Side-chain replacements in a minibinder against RNA polymerase sigma 70

An arginine on one helix of the target, RNA polymerase sigma 70 from Bacteroidota, reached both the second and third helices of the starting design, a 64-residue minibinder. The site around it mixed charged side chains with hydrophobic patches. All structures were generated by computer, and all effects on binding were predicted from them rather than measured.

Target sequence: MMYSKFSDQHLLGLLKEGDEAAFTEIYDRYWKVMYLHVFRMLRDEEEAKDVIQELFSTFWLKKETIQSTNISGYLYVAARNKVLNLVQQNKVRSDYLTSLGSFSHEMSNVTLDQLDEKDLANALEREIAKLPDKMRIIFELSRKENLSHKEIALKLGLSDKTVKKQISNALKLIRSNLGVAGASILWLIFLR

Starting design: MTREEKLERLIRLFAEVYRFFWRLARDDDDNEDIELIILFLDIAMSHLGADDVVAELLSEYLSS

The two are predicted to dock like this:
């Protein structure tokens, strides 16, 4: 049976019937991309391997409860949640992950009444308005006109590298102005 | 405005920002600032109960 030619939806149906070959095909499709995502979160090879092993073990055990046909999205959310559980348990030692754990904790304490979409949008617009003019023009072309770096470069007569650097610097300036304190990270829509 | 309407507007705003940062990540795939912001957005959307929206957006991005 040529499982490699089956759609994710077809494989999920077979998996729910207990088909181990369907599980193996899903694993082969997604283990590497999920490992890369988890490694970027944990920055540790052995911890990432452990998360991936647990991820797919849990996926198999809970196969009958999966409501989504979107296997890649389901696995990503599950992997992210396993990483957050490790951070909550203080099993990780990275400053990067400490910042992520602090943000997750602050979000769990935020009520819906404390979030206002207009206030969040206005905060972003204020930080964008503070950018140097050339940098702001490039950033707004990306954000409002949905232009790629290459399209912006062509439009403005710049190199791709210059556009990439300007967008990266814009993000750093927005982040710097909003601060990176873990306790206040919950307002970082873009970097607030 | 009802709580449901407020929640929908917040999720819509976060989804727009999420799409934008994934597009930036496609054009600059090794930028740690972009990656961290995406992770913060993931957490925020999960807190709002929007994991299904995250899963849909990510699948759309990965398939392109």
């Amino acid at each position: 049976m040529m499982y490699s030619k089956f759609s994710d939806q077809h494989l999920l149906g077979l998996l729910k019937e207990g088909d181990e070959a369907a599980f193996t095909e899903i694993y082969d499709r997604y283990w590497k991309v999920m490992y890369l995502h988890v490694f970027r979160m944990l920055r540790d090879e052995e911890e990432a391997k452990d998360v991936i092993q647990e991820l797919f073990s849990t996926f198999w055990l809970k196969k009958e409860t999966i409501q989504s046909t979107n296997i890649s999205g389901y696995l990503y959310v599950a992997a992210r949640n396993k990483v957050l559980n490790l951070v909550q348990q203080n099993k990780v030692r990275s400053d990067y992950l400490t910042s992520l754990g602090s943000f997750s904790h602050e979000m769990s304490n935020v009520t819906l009444d404390q979030l206002d979409e207009k206030d969040l949008a206005n905060a972003l617009e204020r930080e964008i308005a503070k950018l140097p003019d050339k940098m702001r023009i490039i950033f707004e072309l990306s954000r409002k006109e949905n232009l790629s770096h290459k399209e912006i470069a062509l439009k403005l007569g710049l190199s791709d590298k210059t556009v990439k650097k300007q967008i990266s610097n814009a993000l750093k300036l927005i982040r710097s102005n909003l601060g990176v304190a873990g306790a206040s990270i919950l307002w970082l829509i873009f970097l607030r | 405005m009802t709580r449901e309407e407020k929640l929908e507007r917040l999720i819509r705003l976060f989804a727009e920002v999420y799409r934008f940062f994934w597009r930036l990540a496609r054009d600059d795939d090794d930028n740690e600032d972009i990656e961290l912001i995406i992770l913060f957005l993931d957490i925020a959307m999960s807190h709002l109960g929007a994991d299904d929206v995250v899963a849909e957006l990510l699948s759309e991005y990965l398939s392109s």

Each step made one replacement in the best design so far, and only improvements were carried forward. With Leu13Phe, the predicted grip on the target tightened. In the binder's first helix, leucine had rested against target Glu117, whereas phenylalanine also reached Leu120 and Ala121. The larger ring probably covered this partly hydrophobic surface more fully, and it was kept.

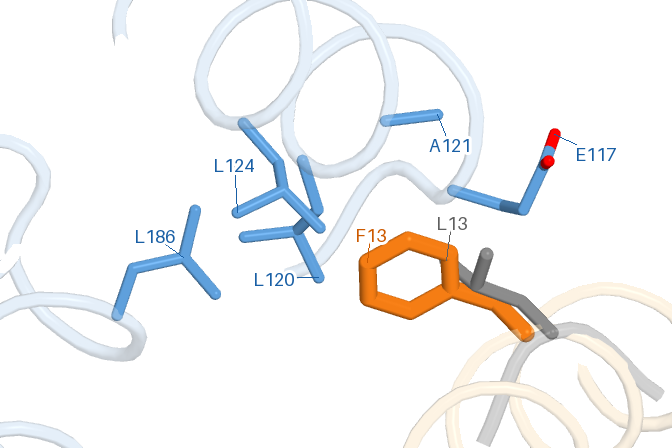
Leu13Phe, with the old side chain in gray, the new in orange, and target residues including Glu117, Leu120 and Ala121 in blue. In every panel, a dashed line is a polar contact in that particular model; the text follows the consensus of the predictions, so the two can differ.

For Arg23Gln, the model returned essentially unaltered binding. Glutamine stayed against target Asn146 but gave up arginine's hydrogen bonds to that residue and to the Ser142 backbone, suggesting that they contributed little. Arginine remained.

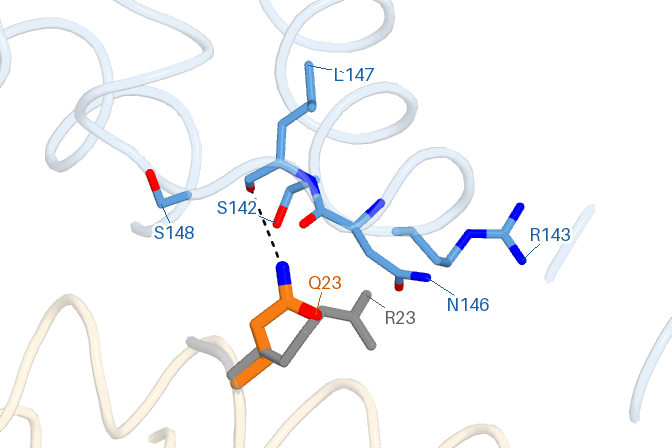
Arg23Gln beside target Ser142 and Asn146.

Introducing Phe21Trp brought a large decline in predicted binding, and it was discarded. Both rings lay against target Leu171 and Phe190, but contacts were lost elsewhere, including that of binder Ile34 with Leu171. The bulkier indole may have fitted only by displacing its neighbours.

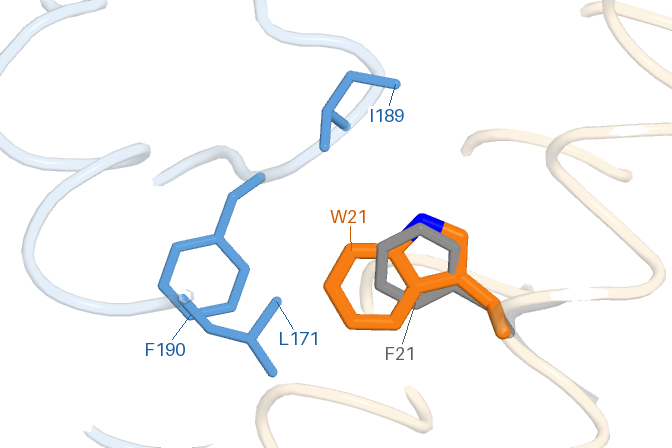
Phe21Trp with target Leu171, Ile189 and Phe190.

Trp22Asp was expected to leave the complex about as stable as before. Tryptophan had leaned on target His37, while aspartate found no lasting partner. The ring's contact appeared dispensable, although shifts elsewhere may have compensated.

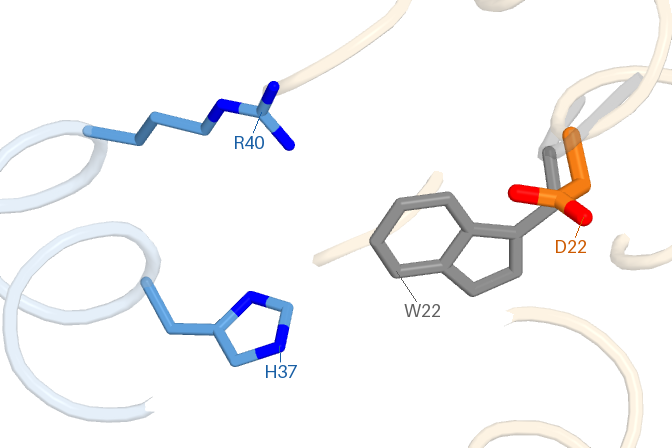
Trp22Asp near target His37 and Arg40.

The modelled grip of the Ala55Ile variant neither tightened nor loosened. In the binder's third helix, isoleucine kept the backbone hydrogen bond to target Asn70 and extended the packing from Gly73 to Asn70, Tyr74 and Val77. The contacts did not explain why this brought no benefit.

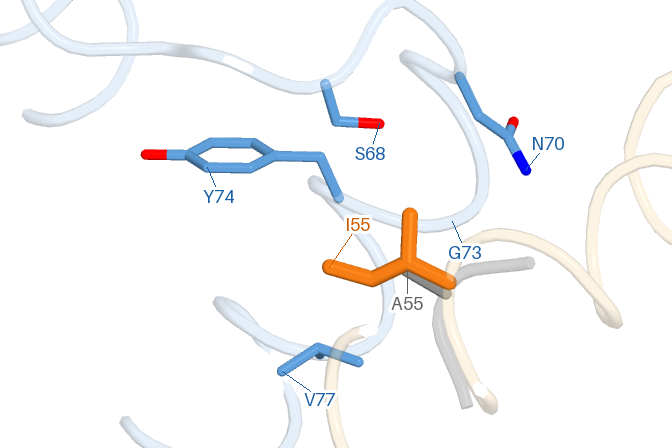
Ala55Ile with target Asn70, Gly73, Tyr74 and Val77.

The model's result for Phe40Lys was improved binding. From the second helix, lysine preserved the ring's contacts with target Phe103 and Ile189, lost Leu100, and formed hydrogen bonds to Ser99 and the backbone of Leu188 and Leu191. A hydrocarbon stem ending in an amino group plausibly suited a spot with hydrophobic walls and available oxygen atoms. Lys40 joined Phe13 in the best design so far.

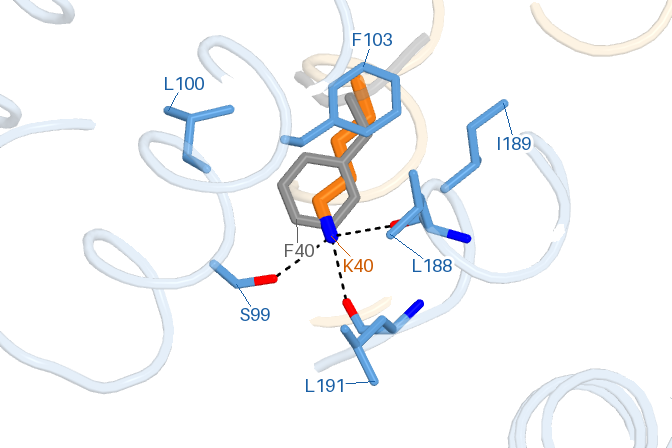
Phe40Lys among target Ser99, Phe103, Leu188, Ile189 and Leu191.

Making the Leu41Trp replacement gave a decline in computed binding, so leucine stayed. Tryptophan added target Leu186 to the existing contact with Ile189, but binder Phe13 lost target Leu124, and binder Glu32 and Asp33 lost their salt bridges to target Arg192. The extra bulk may have cost more elsewhere than it gained locally.

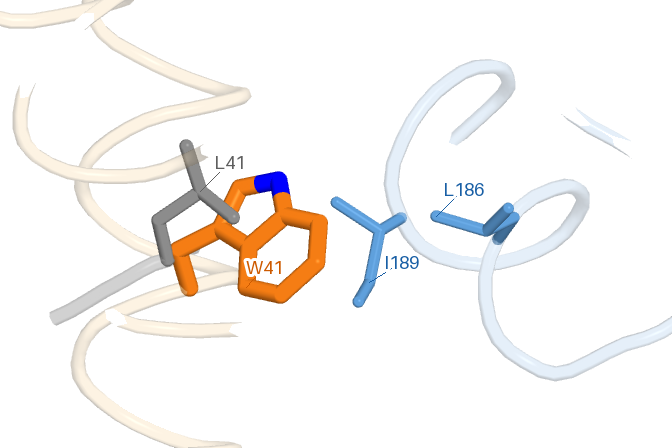
Leu41Trp beside target Leu186 and Ile189.

Ile37Asp was predicted to leave the strength of the complex much the same. Aspartate still touched target Phe190 and traded Ile189 for a salt bridge with Arg175. Binder Asp33 lost its own bridge to that arginine, so the new ion pair probably just replaced the old.

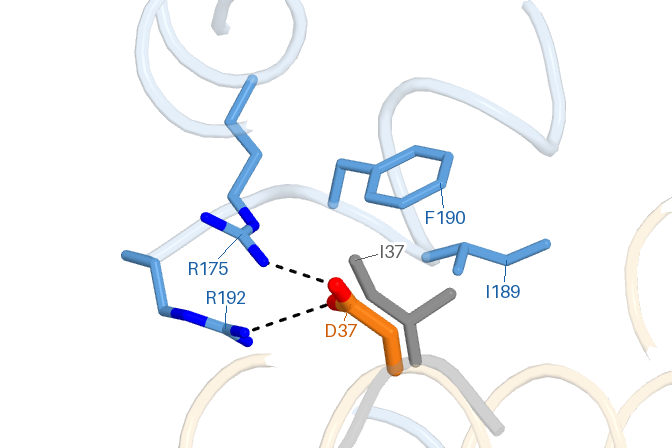
Ile37Asp with target Arg175, Ile189 and Phe190.

With Ser46Ala, the predicted hold on the target was neither firmer nor looser. Serine's hydrogen bond to target Arg80 disappeared, and alanine only grazed that residue. Such a bond may be worth little where water can substitute.

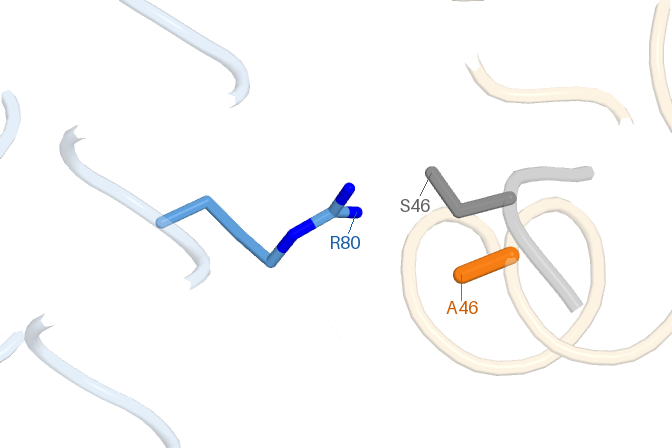
Ser46Ala facing target Arg80.

Modelling Ile43Asn indicated no real change in binding. Isoleucine had nestled among target Leu84, Leu100, Phe103, Ser104 and Met107. Asparagine retained only Phe103 and Ser104, but a new hydrogen bond to the serine may have offset the lost packing.

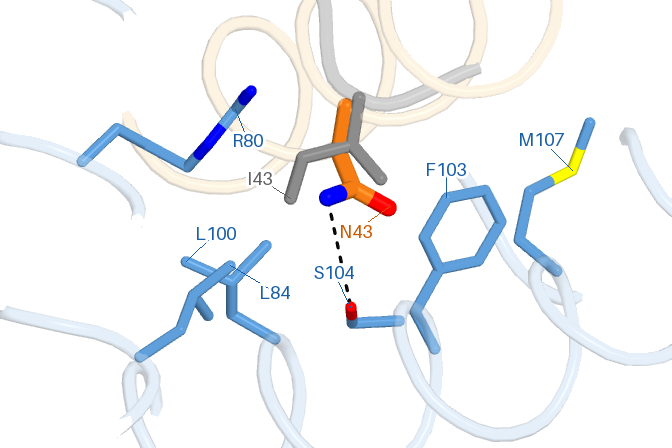
Ile43Asn among target Leu84, Leu100, Phe103, Ser104 and Met107.

Introducing Asp51Lys produced no appreciable shift in predicted binding. Aspartate had lain against target Val77, which lysine scarcely reached. Tolerance of a reversed charge suggested that this third-helix position contributed little.

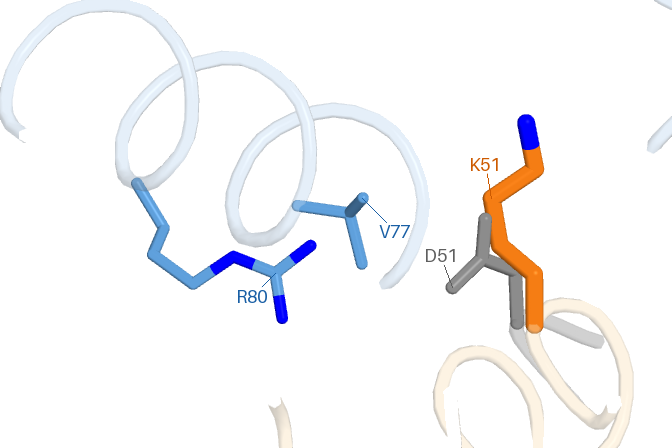
Asp51Lys near target Val77 and Arg80.

Asp42Tyr was expected neither to strengthen nor to weaken the complex. Aspartate's hydrogen bond to target Tyr76 and salt bridge with Arg80 gave way to ring contacts with His37 and Tyr76. Together with new hydrogen bonds elsewhere, this apparently made an even exchange.

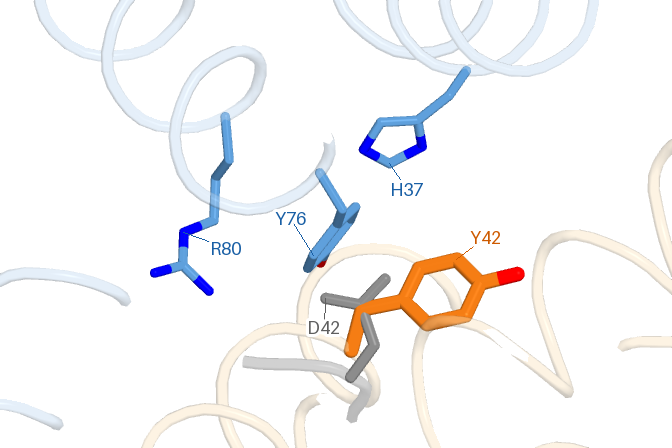
Asp42Tyr with target His37, Tyr76 and Arg80.

The computed grip of the Leu36Ile variant stayed about the same. Both isomers touched target Tyr96 and Leu100, and only leucine reached Arg192. The shared hydrophobic contacts seemed sufficient with either branching pattern.

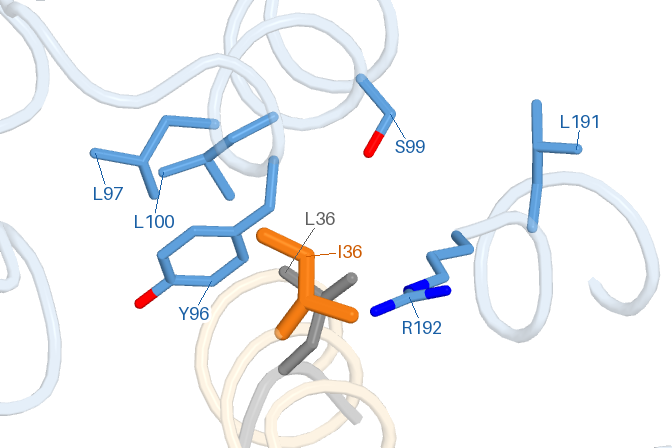
Leu36Ile beside target Tyr96, Leu100 and Arg192.

For Lys40Tyr, the model reported impaired binding. Tyrosine settled against target Leu100 and Phe103, as the earlier phenylalanine had, without lysine's hydrogen bonds to Ser99 and the target backbone. The salt bridge between binder Glu32 and target Arg192, which had arrived with lysine, also vanished. That both rings fared worse pointed to the value of the flexible, charged side chain, and lysine was retained.

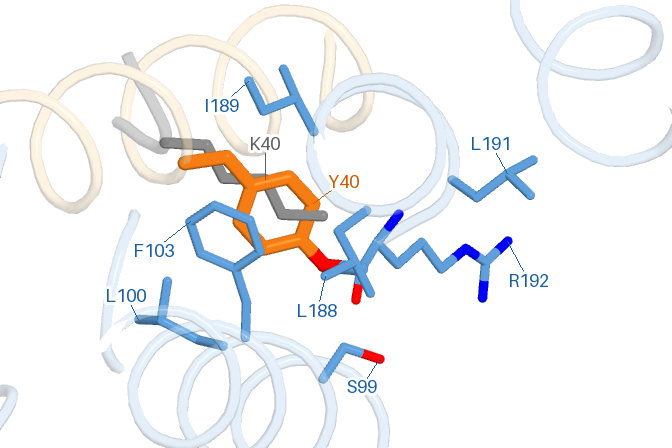
Lys40Tyr among target Ser99, Leu100, Phe103, Leu188 and Leu191.

Putting in Leu58Phe yielded an improvement in predicted binding. Leucine in the third helix had touched only target Tyr76, whereas phenylalanine also met Met34, His37 and Ser72. The broad ring probably filled space between these helical stretches of the target, and it was carried forward with Phe13 and Lys40.

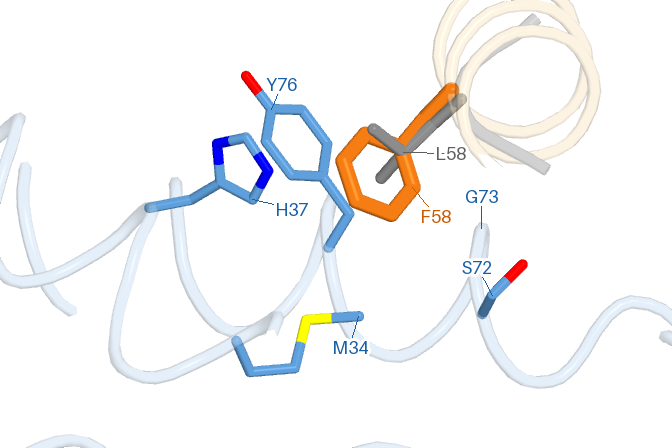
Leu58Phe with target Met34, His37, Ser72 and Tyr76.

Asp29Pro was expected to leave the complex about equally strong. In the loop after the binder's first helix, aspartate had made a backbone hydrogen bond and a salt bridge with target Arg40, while proline merely brushed Arg40 and Arg43. A stiffer loop might have compensated, but the contacts could not show this.

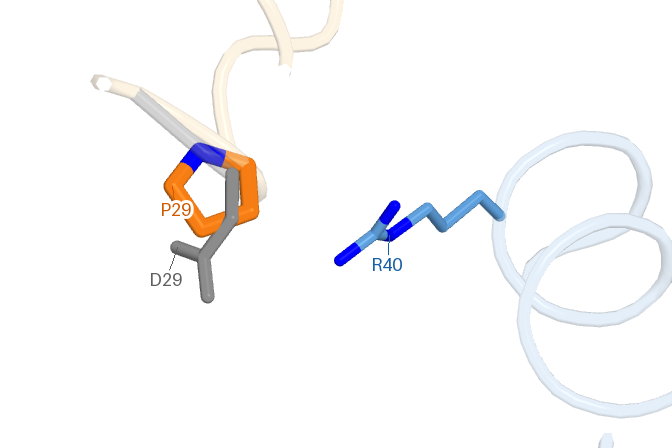
Asp29Pro next to target Arg40.

Val17Leu neither tightened nor loosened the modelled grip. The longer side chain turned a glancing approach to target Leu124 into steady contact, apparently too small a gain to matter.

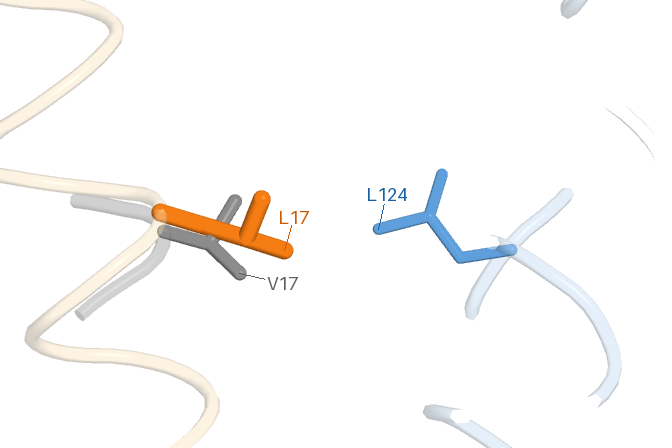
Val17Leu facing target Leu124.

The prediction for Phe21Met was essentially unaltered binding, and phenylalanine stayed. Methionine kept the contact with target Leu171 and lost Phe190. Set beside the tryptophan result, this suggested that the position accepted a slimmer hydrophobic group far more readily than a larger one.

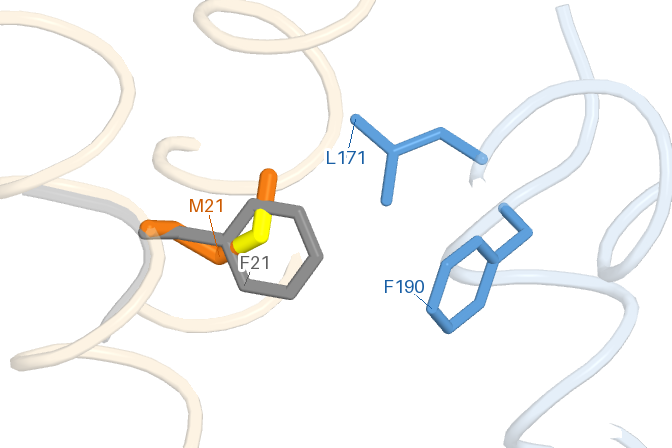
Phe21Met with target Leu171 and Phe190.

The best design overall combined Leu13Phe, Phe40Lys and Leu58Phe. It ranked far above the start in predicted binding, and its interface was modelled with confidence.

Final design: MTREEKLERLIRFFAEVYRFFWRLARDDDDNEDIELIILKLDIAMSHLGADDVVAELFSEYLSS

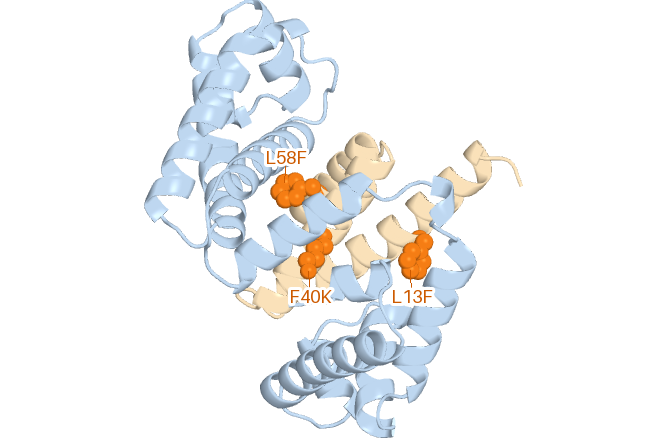
The final complex, with the target in pale blue, the binder in pale orange, and side chains that differ from the start as orange spheres.

The predictions favored phenylalanine at binder position 13, against target Leu120, Ala121, Leu124 and Leu186, and at position 58, against target Met34, His37, Ser72 and Tyr76. At binder position 40 they favored lysine, able both to pack and to donate hydrogen bonds, and at positions 21 and 41, hydrophobic side chains of moderate size. Around these, binder Glu32, Asp33 and Glu35 paired with target arginines, although no step tested them directly. Several other polar contacts could be given up singly at little predicted cost, and added contact alone did not assure a gain. The choices to avoid, according to the predictions, were an aromatic ring at position 40 and tryptophan at position 41 or, above all, at position 21.